User: How can an antibody grip a helical surface where leucines and an isoleucine lie among charged side chains? It has to cover the greasy patches without leaving buried polar groups unpartnered. The target is tetratricopeptide repeat protein 36 homolog, from Bilateria.

Target sequence: MSSANDRAVLDAIFGNLSPIDECPDLEATANIENGDMSAISDTINQLELDGVRAAESGDFLHSIDYFTRAIELSPNASAYNNRAQAHRLNSNVDAALSDLNDAIRLSNGRGRVAREALCQRGLIYRLKGRCEDSRTDFEAASLLGSSFAKSALVQLNPYAALCNQMLTEVFQRLQCGK

Starting antibody Fv: VH: EVQLQESGPSLVKPSQTLSLTCSVTGDSVTSNDWSWIRKFPGNKLEYMGYIFTDGEASYHPSLKSRISITRDTSKNQYYLQLNSVTTEDTATYYCASRSLDVWGAGTTVTVSS VL: DIVLTQSPATLSVTPGDSVSLSCRASQSILLLLHWYQQKSHESPRLLIKYAFILESGIPSRFSGSGSGTDFTLSINSVETEDFGMYFCQQDRKEPFTFGGGTKLEIK

Co-folded model of the target and the binder:
Amino acid sequence: MSSANDRAVLDAIFGNLSPIDECPDLEATANIENGDMSAISDTINQLELDGVRAAESGDFLHSIDYFTRAIELSPNASAYNNRAQAHRLNSNVDAALSDLNDAIRLSNGRGRVAREALCQRGLIYRLKGRCEDSRTDFEAASLLGSSFAKSALVQLNPYAALCNQMLTEVFQRLQCGK
Amino acid sequence: EVQLQESGPSLVKPSQTLSLTCSVTGDSVTSNDWSWIRKFPGNKLEYMGYIFTDGEASYHPSLKSRISITRDTSKNQYYLQLNSVTTEDTATYYCASRSLDVWGAGTTVTVSS
Amino acid sequence: DIVLTQSPATLSVTPGDSVSLSCRASQSILLLLHWYQQKSHESPRLLIKYAFILESGIPSRFSGSGSGTDFTLSINSVETEDFGMYFCQQDRKEPFTFGGGTKLEIK
Repeated sequence: MSSANDRAVLDAIFGNLSPIDECPDLEATANIENGDMSAISDTINQLELDGVRAAESGDFLHSIDYFTRAIELSPNASAYNNRAQAHRLNSNVDAALSDLNDAIRLSNGRGRVAREALCQRGLIYRLKGRCEDSRTDFEAASLLGSSFAKSALVQLNPYAALCNQMLTEVFQRLQCGK
Repeated sequence: EVQLQESGPSLVKPSQTLSLTCSVTGDSVTSNDWSWIRKFPGNKLEYMGYIFTDGEASYHPSLKSRISITRDTSKNQYYLQLNSVTTEDTATYYCASRSLDVWGAGTTVTVSS
Repeated sequence: DIVLTQSPATLSVTPGDSVSLSCRASQSILLLLHWYQQKSHESPRLLIKYAFILESGIPSRFSGSGSGTDFTLSINSVETEDFGMYFCQQDRKEPFTFGGGTKLEIK
């Protein structure tokens, strides 16, 4: 299992760390009548921005804390997905998996957050040796438009890997190589 | 149910080190972030610092040069050390969760010659 | 440091009165303001988190409002068990800080 390849995948996913940029996921709760929806949205947005900035500077523990506070104020798929990214960078794989399950459930398996969460969960499943579960998640993410998931599915397909190896060998013998 | 209990000396001499223990039951010391709070005479509260689940700590800047918060996972405890105490460190000390939703009973420490 | 100023310092009331306690922050803390009660000889108890979310087990006569710099804890129809100290606390920025407290006492 190549940690360099998995690191490159994580870097691509984290390169798209975003604040709660489509905050349409604010859930209707019993607290709406007591809280200002604008203040709730502003607070969640600021907490997620702080969490992203902390993660970008390598401060994963404060990043996790910022996303946790956003979830406590109002559970939302974006904050769960972002906390999972921070947990993975902090080597907390089981906590990341739990958060990804919540992100996928709250997003109803659709949209940008679900696409990103399925990619992350697919990677965790591959790292754990759960290849069928990983394929299922990458297939779902690919249907949602993830080019990363499409590439990951090619790497998991034994026929595609074998064909690529055979073609490389043939090109090297013919000195076409590149 | 999570429960927190402070233990340690009730009297410490100036310039010595105050050492307190918080015993955690109903949860693992590694499953949450834990804090130390103190209440001075006159009802002023101070958030002294907290320890993350991975064992790193964050401290109040005014205490940073003399405070240490650590833990022992085998005993399910976390600790406060406060070096070079003065009479101004006389307070009731509480252990608590980082979010302050769970508090210990508190232990009063007097710093006096 | 973010300074939290509570007013009044003392509030003397009769059981059955409705009261409001103020907490004012030196800079915006968004909704990251929490309210605690401490009765004599007890530990503090969390009442309200994030300005307005009532903690589980806290009576509905307690409520919170405000955002940014101005916050209010309201007690509708004070009961005898409500007398004691009330503190606000912020966790927007380290160091986390408390207000100076409001003493709610029987008139």

Advisor: The structures and all effects on binding are model predictions, with no experiment behind them. H: and L: mark the heavy and light chains, and target residues have no prefix. Numbering runs sequentially along each chain, not by an antibody scheme. Each mutant is compared with the baseline, the best design so far.

User: What does L:L31→S do in CDR-L1?

Advisor: It is expected to hurt badly. The leucine nestles against A39, I40, T43 and L73, with a backbone hydrogen bond to T43. With serine, no reliable binding arrangement emerges, probably because a small polar group cannot fill this largely nonpolar patch.

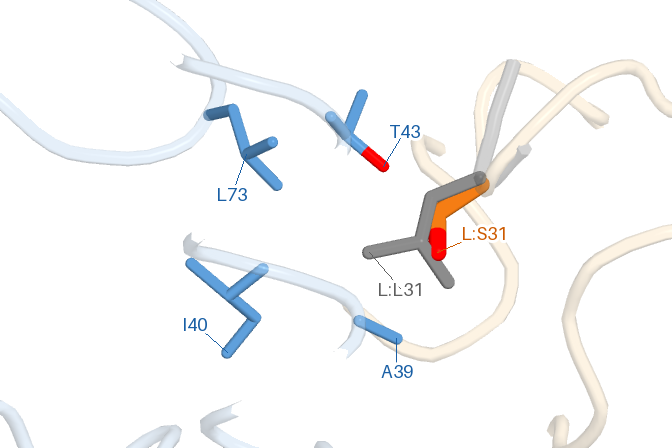
L:L31→S overlaid on the baseline's pose near A39, I40, T43 and L73, with the old side chain gray, the new orange and target residues blue. Each close-up shows one of several predicted models, with close polar atoms joined by dashes; some don't hold up in repeat predictions, and the text doesn't count them.

User: And H:D54→N in CDR-H2?

Advisor: This mutant is superior by the score and becomes the baseline. Both side chains rest against L61, while L:F52 gains contact with I32. A neutral amide may be easier than a carboxylate to place beside leucine.

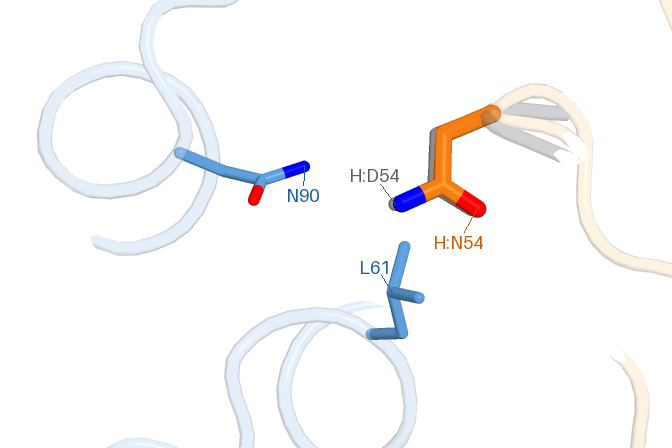
H:D54→N beside target L61 and N90.

User: What about L:R92→G in CDR-L3?

Advisor: The score is about level, so arginine stays. Its salt bridge to D50 disappears, and glycine only grazes R69. L:L30 gains D42, while L:F52 and L:D91 lose some packing. The bridge appears dispensable.

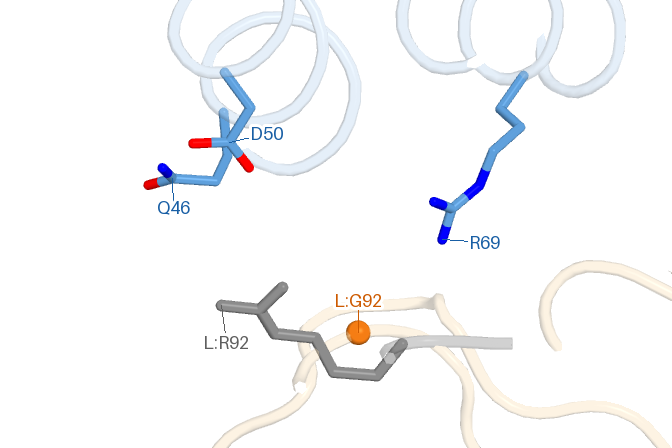
L:R92→G with target Q46, D50 and R69.

User: How does H:D33→Y fare in CDR-H1?

Advisor: It is expected to help, and joins H:N54 in the baseline. Aspartate has no steady partner, whereas tyrosine lies against L61 and D65 and hydrogen-bonds to the L61 backbone. That seems to outweigh the packing lost by L:F52 with I32 and G35, and by L:D91 with R69.

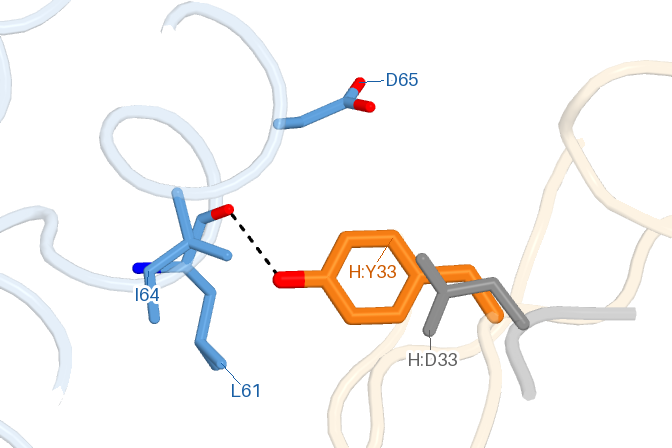
H:D33→Y near target L61, I64 and D65.

User: What happens with L:L30→F?

Advisor: The score hardly moves, and leucine remains. Phenylalanine keeps this CDR-L1 position's contacts with T43 and Q46 and adds D42, so touching more target need not improve a design.

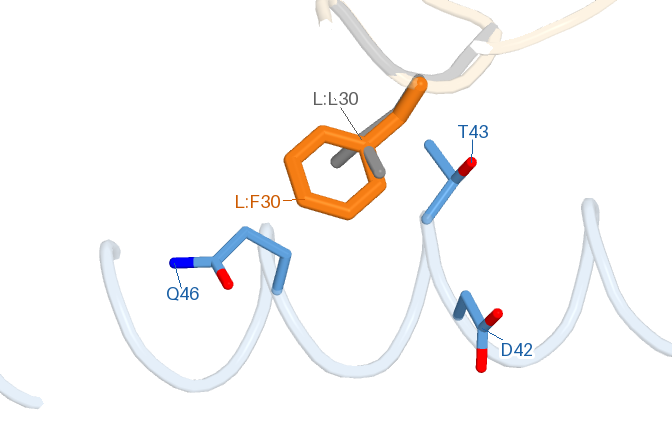
L:L30→F beside target D42, T43 and Q46.

User: And L:D91→Y in CDR-L3?

Advisor: That mutant is inferior by the score. The backbone hydrogen bond to R69 survives, but H:Y33 loses its packing with L61, as does H:R98 with D65. The bulky ring may shift how the heavy chain sits.

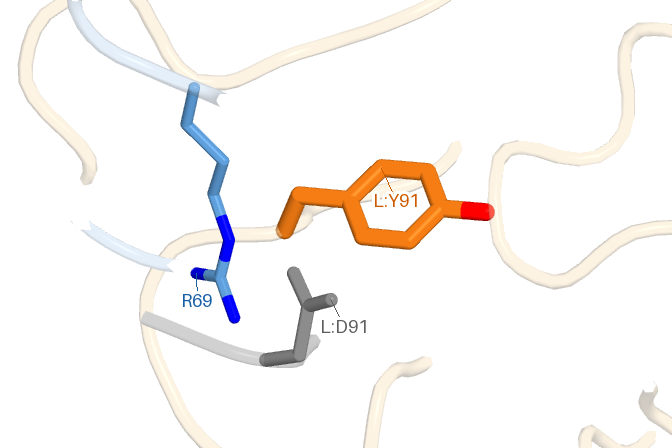
L:D91→Y beside target R69.

User: What does L:I53→Q do in CDR-L2?

Advisor: It is expected to make little difference, so isoleucine stays. Nonpolar contact with L73 gives way to a hydrogen bond to that residue's backbone, apparently an even trade.

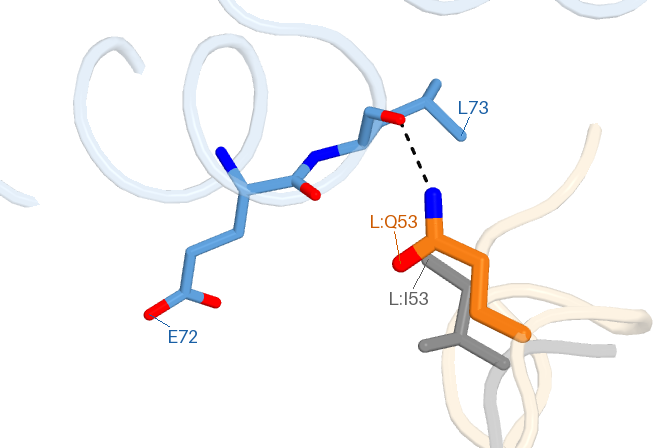
L:I53→Q near target E72 and L73.

User: How about H:F52→W in CDR-H2?

Advisor: This change is expected to hurt. Either ring lies against L61 and H62, so the contacts alone do not explain why phenylalanine is preferred.

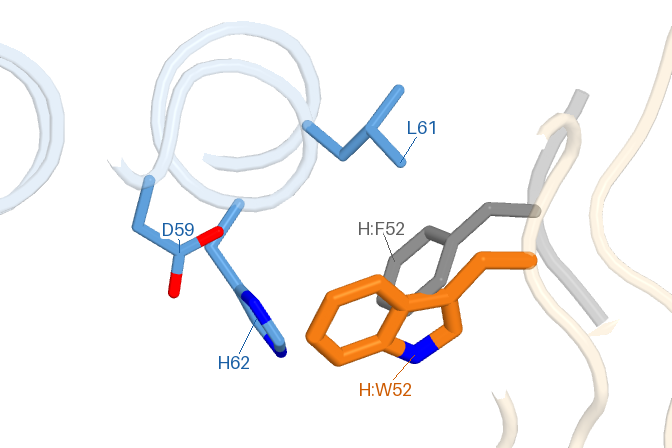
H:F52→W with target D59, L61 and H62.

User: What comes of H:Y33→R?

Advisor: By the score, it is inferior. Arginine forms a salt bridge with D65 but gives up tyrosine's packing and its hydrogen bond to the L61 backbone. H:R98 also loses packing against D65. A charge pair seems a poor substitute for the ring's fit.

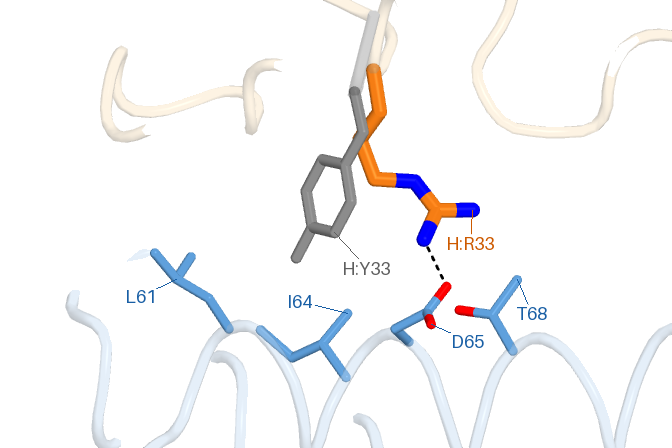
H:Y33→R near target L61, I64, D65 and T68.

User: And L:D91→E?

Advisor: It roughly ties with the baseline, which keeps aspartate. The bond to R69 persists, as suits an interaction made through the backbone. A longer acid appears tolerable where tyrosine is not.

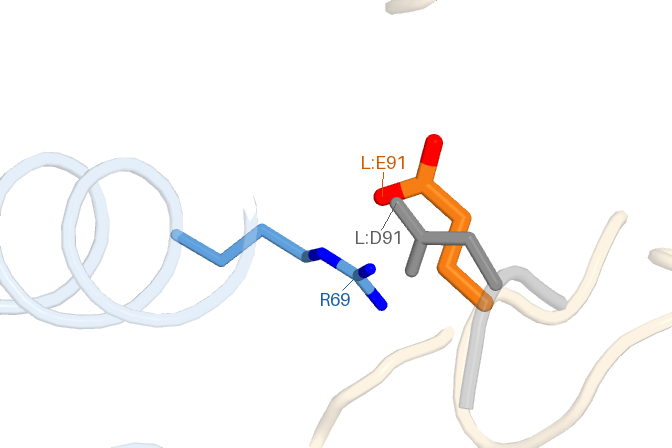
L:D91→E beside target R69.

User: What about H:S58→N in CDR-H2?

Advisor: No real effect is expected, and serine stays. Both residues merely brush H62, which suggests a position at the rim of the interface.

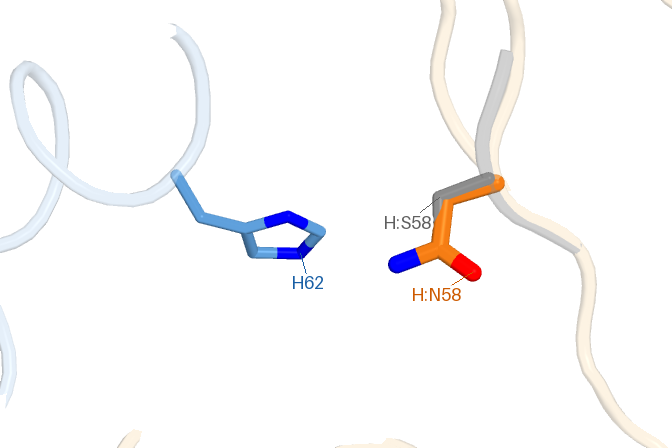
H:S58→N near target H62.

User: How does L:F52→R fare in CDR-L2?

Advisor: The mutant scores about the same and is not kept. Phenylalanine's contacts with I40 and L73 are exchanged for a salt bridge to D36. Quite different chemistries seem to serve here by reaching different partners.

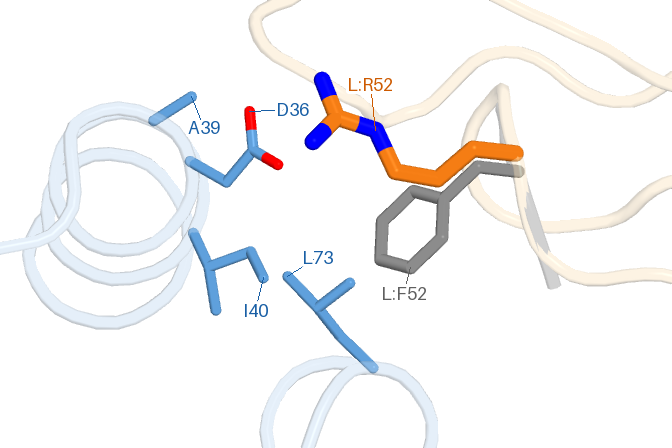
L:F52→R with target D36, A39, I40 and L73.

User: What does L:L32→F do in CDR-L1?

Advisor: It is far inferior by the score. Phenylalanine still meets T43 and L47, and L:E94 gains packing with H62. However, packing is lost between L:L30 and T43, L:L31 and L73, and H:Y33 and L61. The larger ring probably props the surfaces apart.

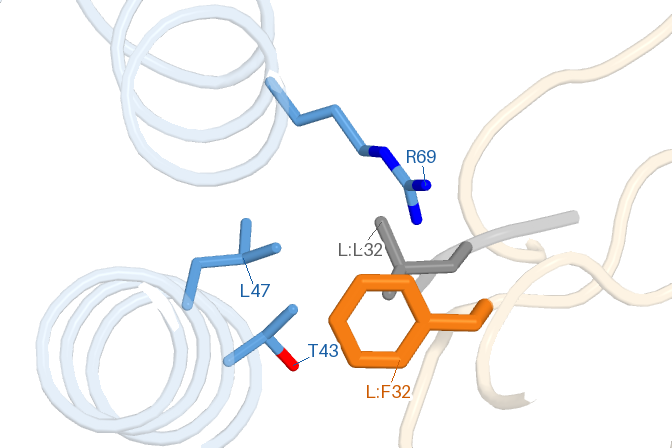
L:L32→F near target T43, L47 and R69.

User: And L:L31→W?

Advisor: This is expected to hurt greatly. Tryptophan retains A39 and T43 but loses I40, L73 and the backbone hydrogen bond, and both flanking leucines come away from T43. Taken with serine, this suggests the position needs leucine's size and shape as well as its nonpolar character.

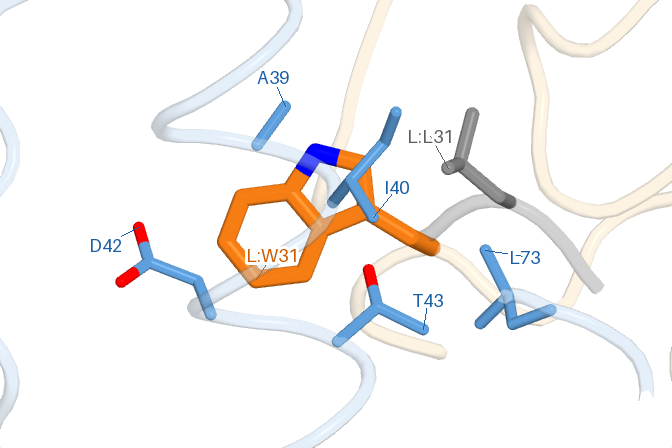
L:L31→W among target A39, I40, D42, T43 and L73.

User: What happens with L:Y50→H in CDR-L2?

Advisor: Histidine is inferior by the score. It still touches E72 and L73 but lacks tyrosine's hydrogen bond to E72 and contact with R69. L:F52 and L:I53 both lose L73, and a new salt bridge from L:K49 to E72 apparently cannot compensate. Tyrosine's longer reach may matter.

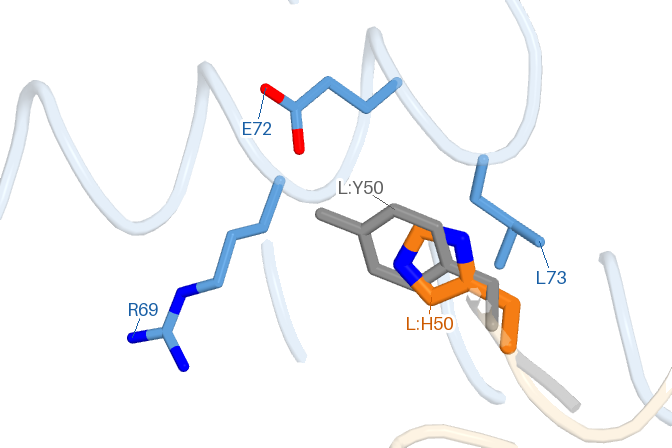
L:Y50→H beside target R69, E72 and L73.

User: How about H:Y33→H?

Advisor: The change is expected to hurt, so tyrosine stays. Histidine only skims D65, losing the packing and hydrogen bond at L61. Of the residues tried here, only tyrosine seems able to span both partners.

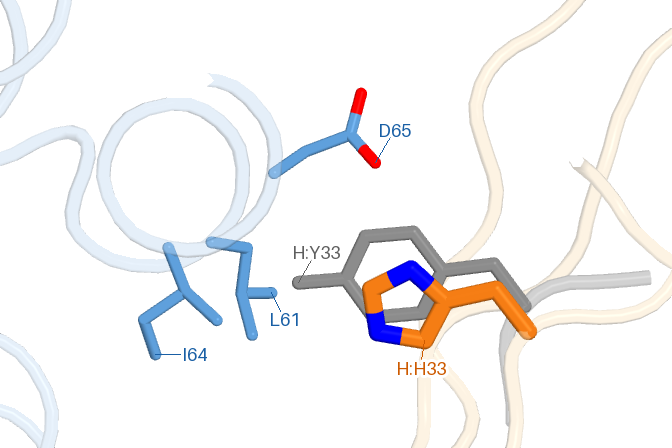
H:Y33→H near target L61, I64 and D65.

User: Which design is best overall?

Advisor: The one carrying H:D54→N and H:D33→Y. It is far superior to the start by the score, and its interface is predicted with confidence.

Final Fv: VH: EVQLQESGPSLVKPSQTLSLTCSVTGDSVTSNYWSWIRKFPGNKLEYMGYIFTNGEASYHPSLKSRISITRDTSKNQYYLQLNSVTTEDTATYYCASRSLDVWGAGTTVTVSS VL: DIVLTQSPATLSVTPGDSVSLSCRASQSILLLLHWYQQKSHESPRLLIKYAFILESGIPSRFSGSGSGTDFTLSINSVETEDFGMYFCQQDRKEPFTFGGGTKLEIK

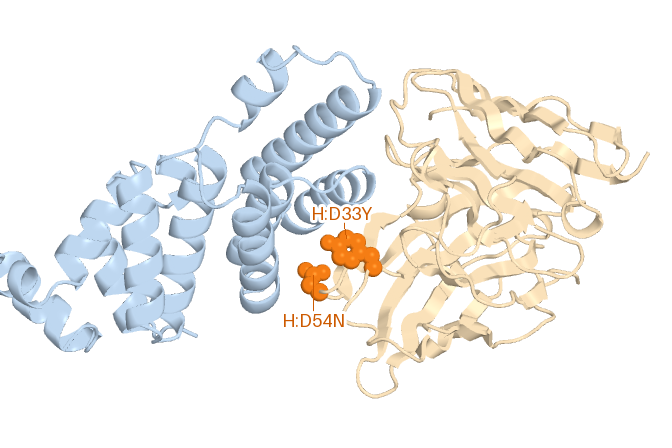
The final complex, with the target pale blue, the binder pale orange and the side chains from H:D33→Y and H:D54→N as orange spheres.

User: What does this target want from a binder?

Advisor: The predictions favor leucines at L:31 and L:32 against the patch formed by A39, I40, T43, L47 and L73. They also favor tyrosines that both pack and hydrogen-bond, with L:Y50 at E72 and H:Y33 at L61. Beside L61, phenylalanine is preferred to tryptophan at H:52, and neutral asparagine to aspartate at H:54. H:R98 pairs with D65, and H:Y50 and L:E94 hydrogen-bond to H62, though no mutant tests them.

L:30, L:52, L:53, L:92 and H:58 each tolerate the alternative tried, without gain. The predictions argue against a tiny polar residue at L:31, bulky rings at L:31, L:32 or L:91, histidine in place of H:Y33 or L:Y50, and trading the fit of H:Y33 for a salt bridge.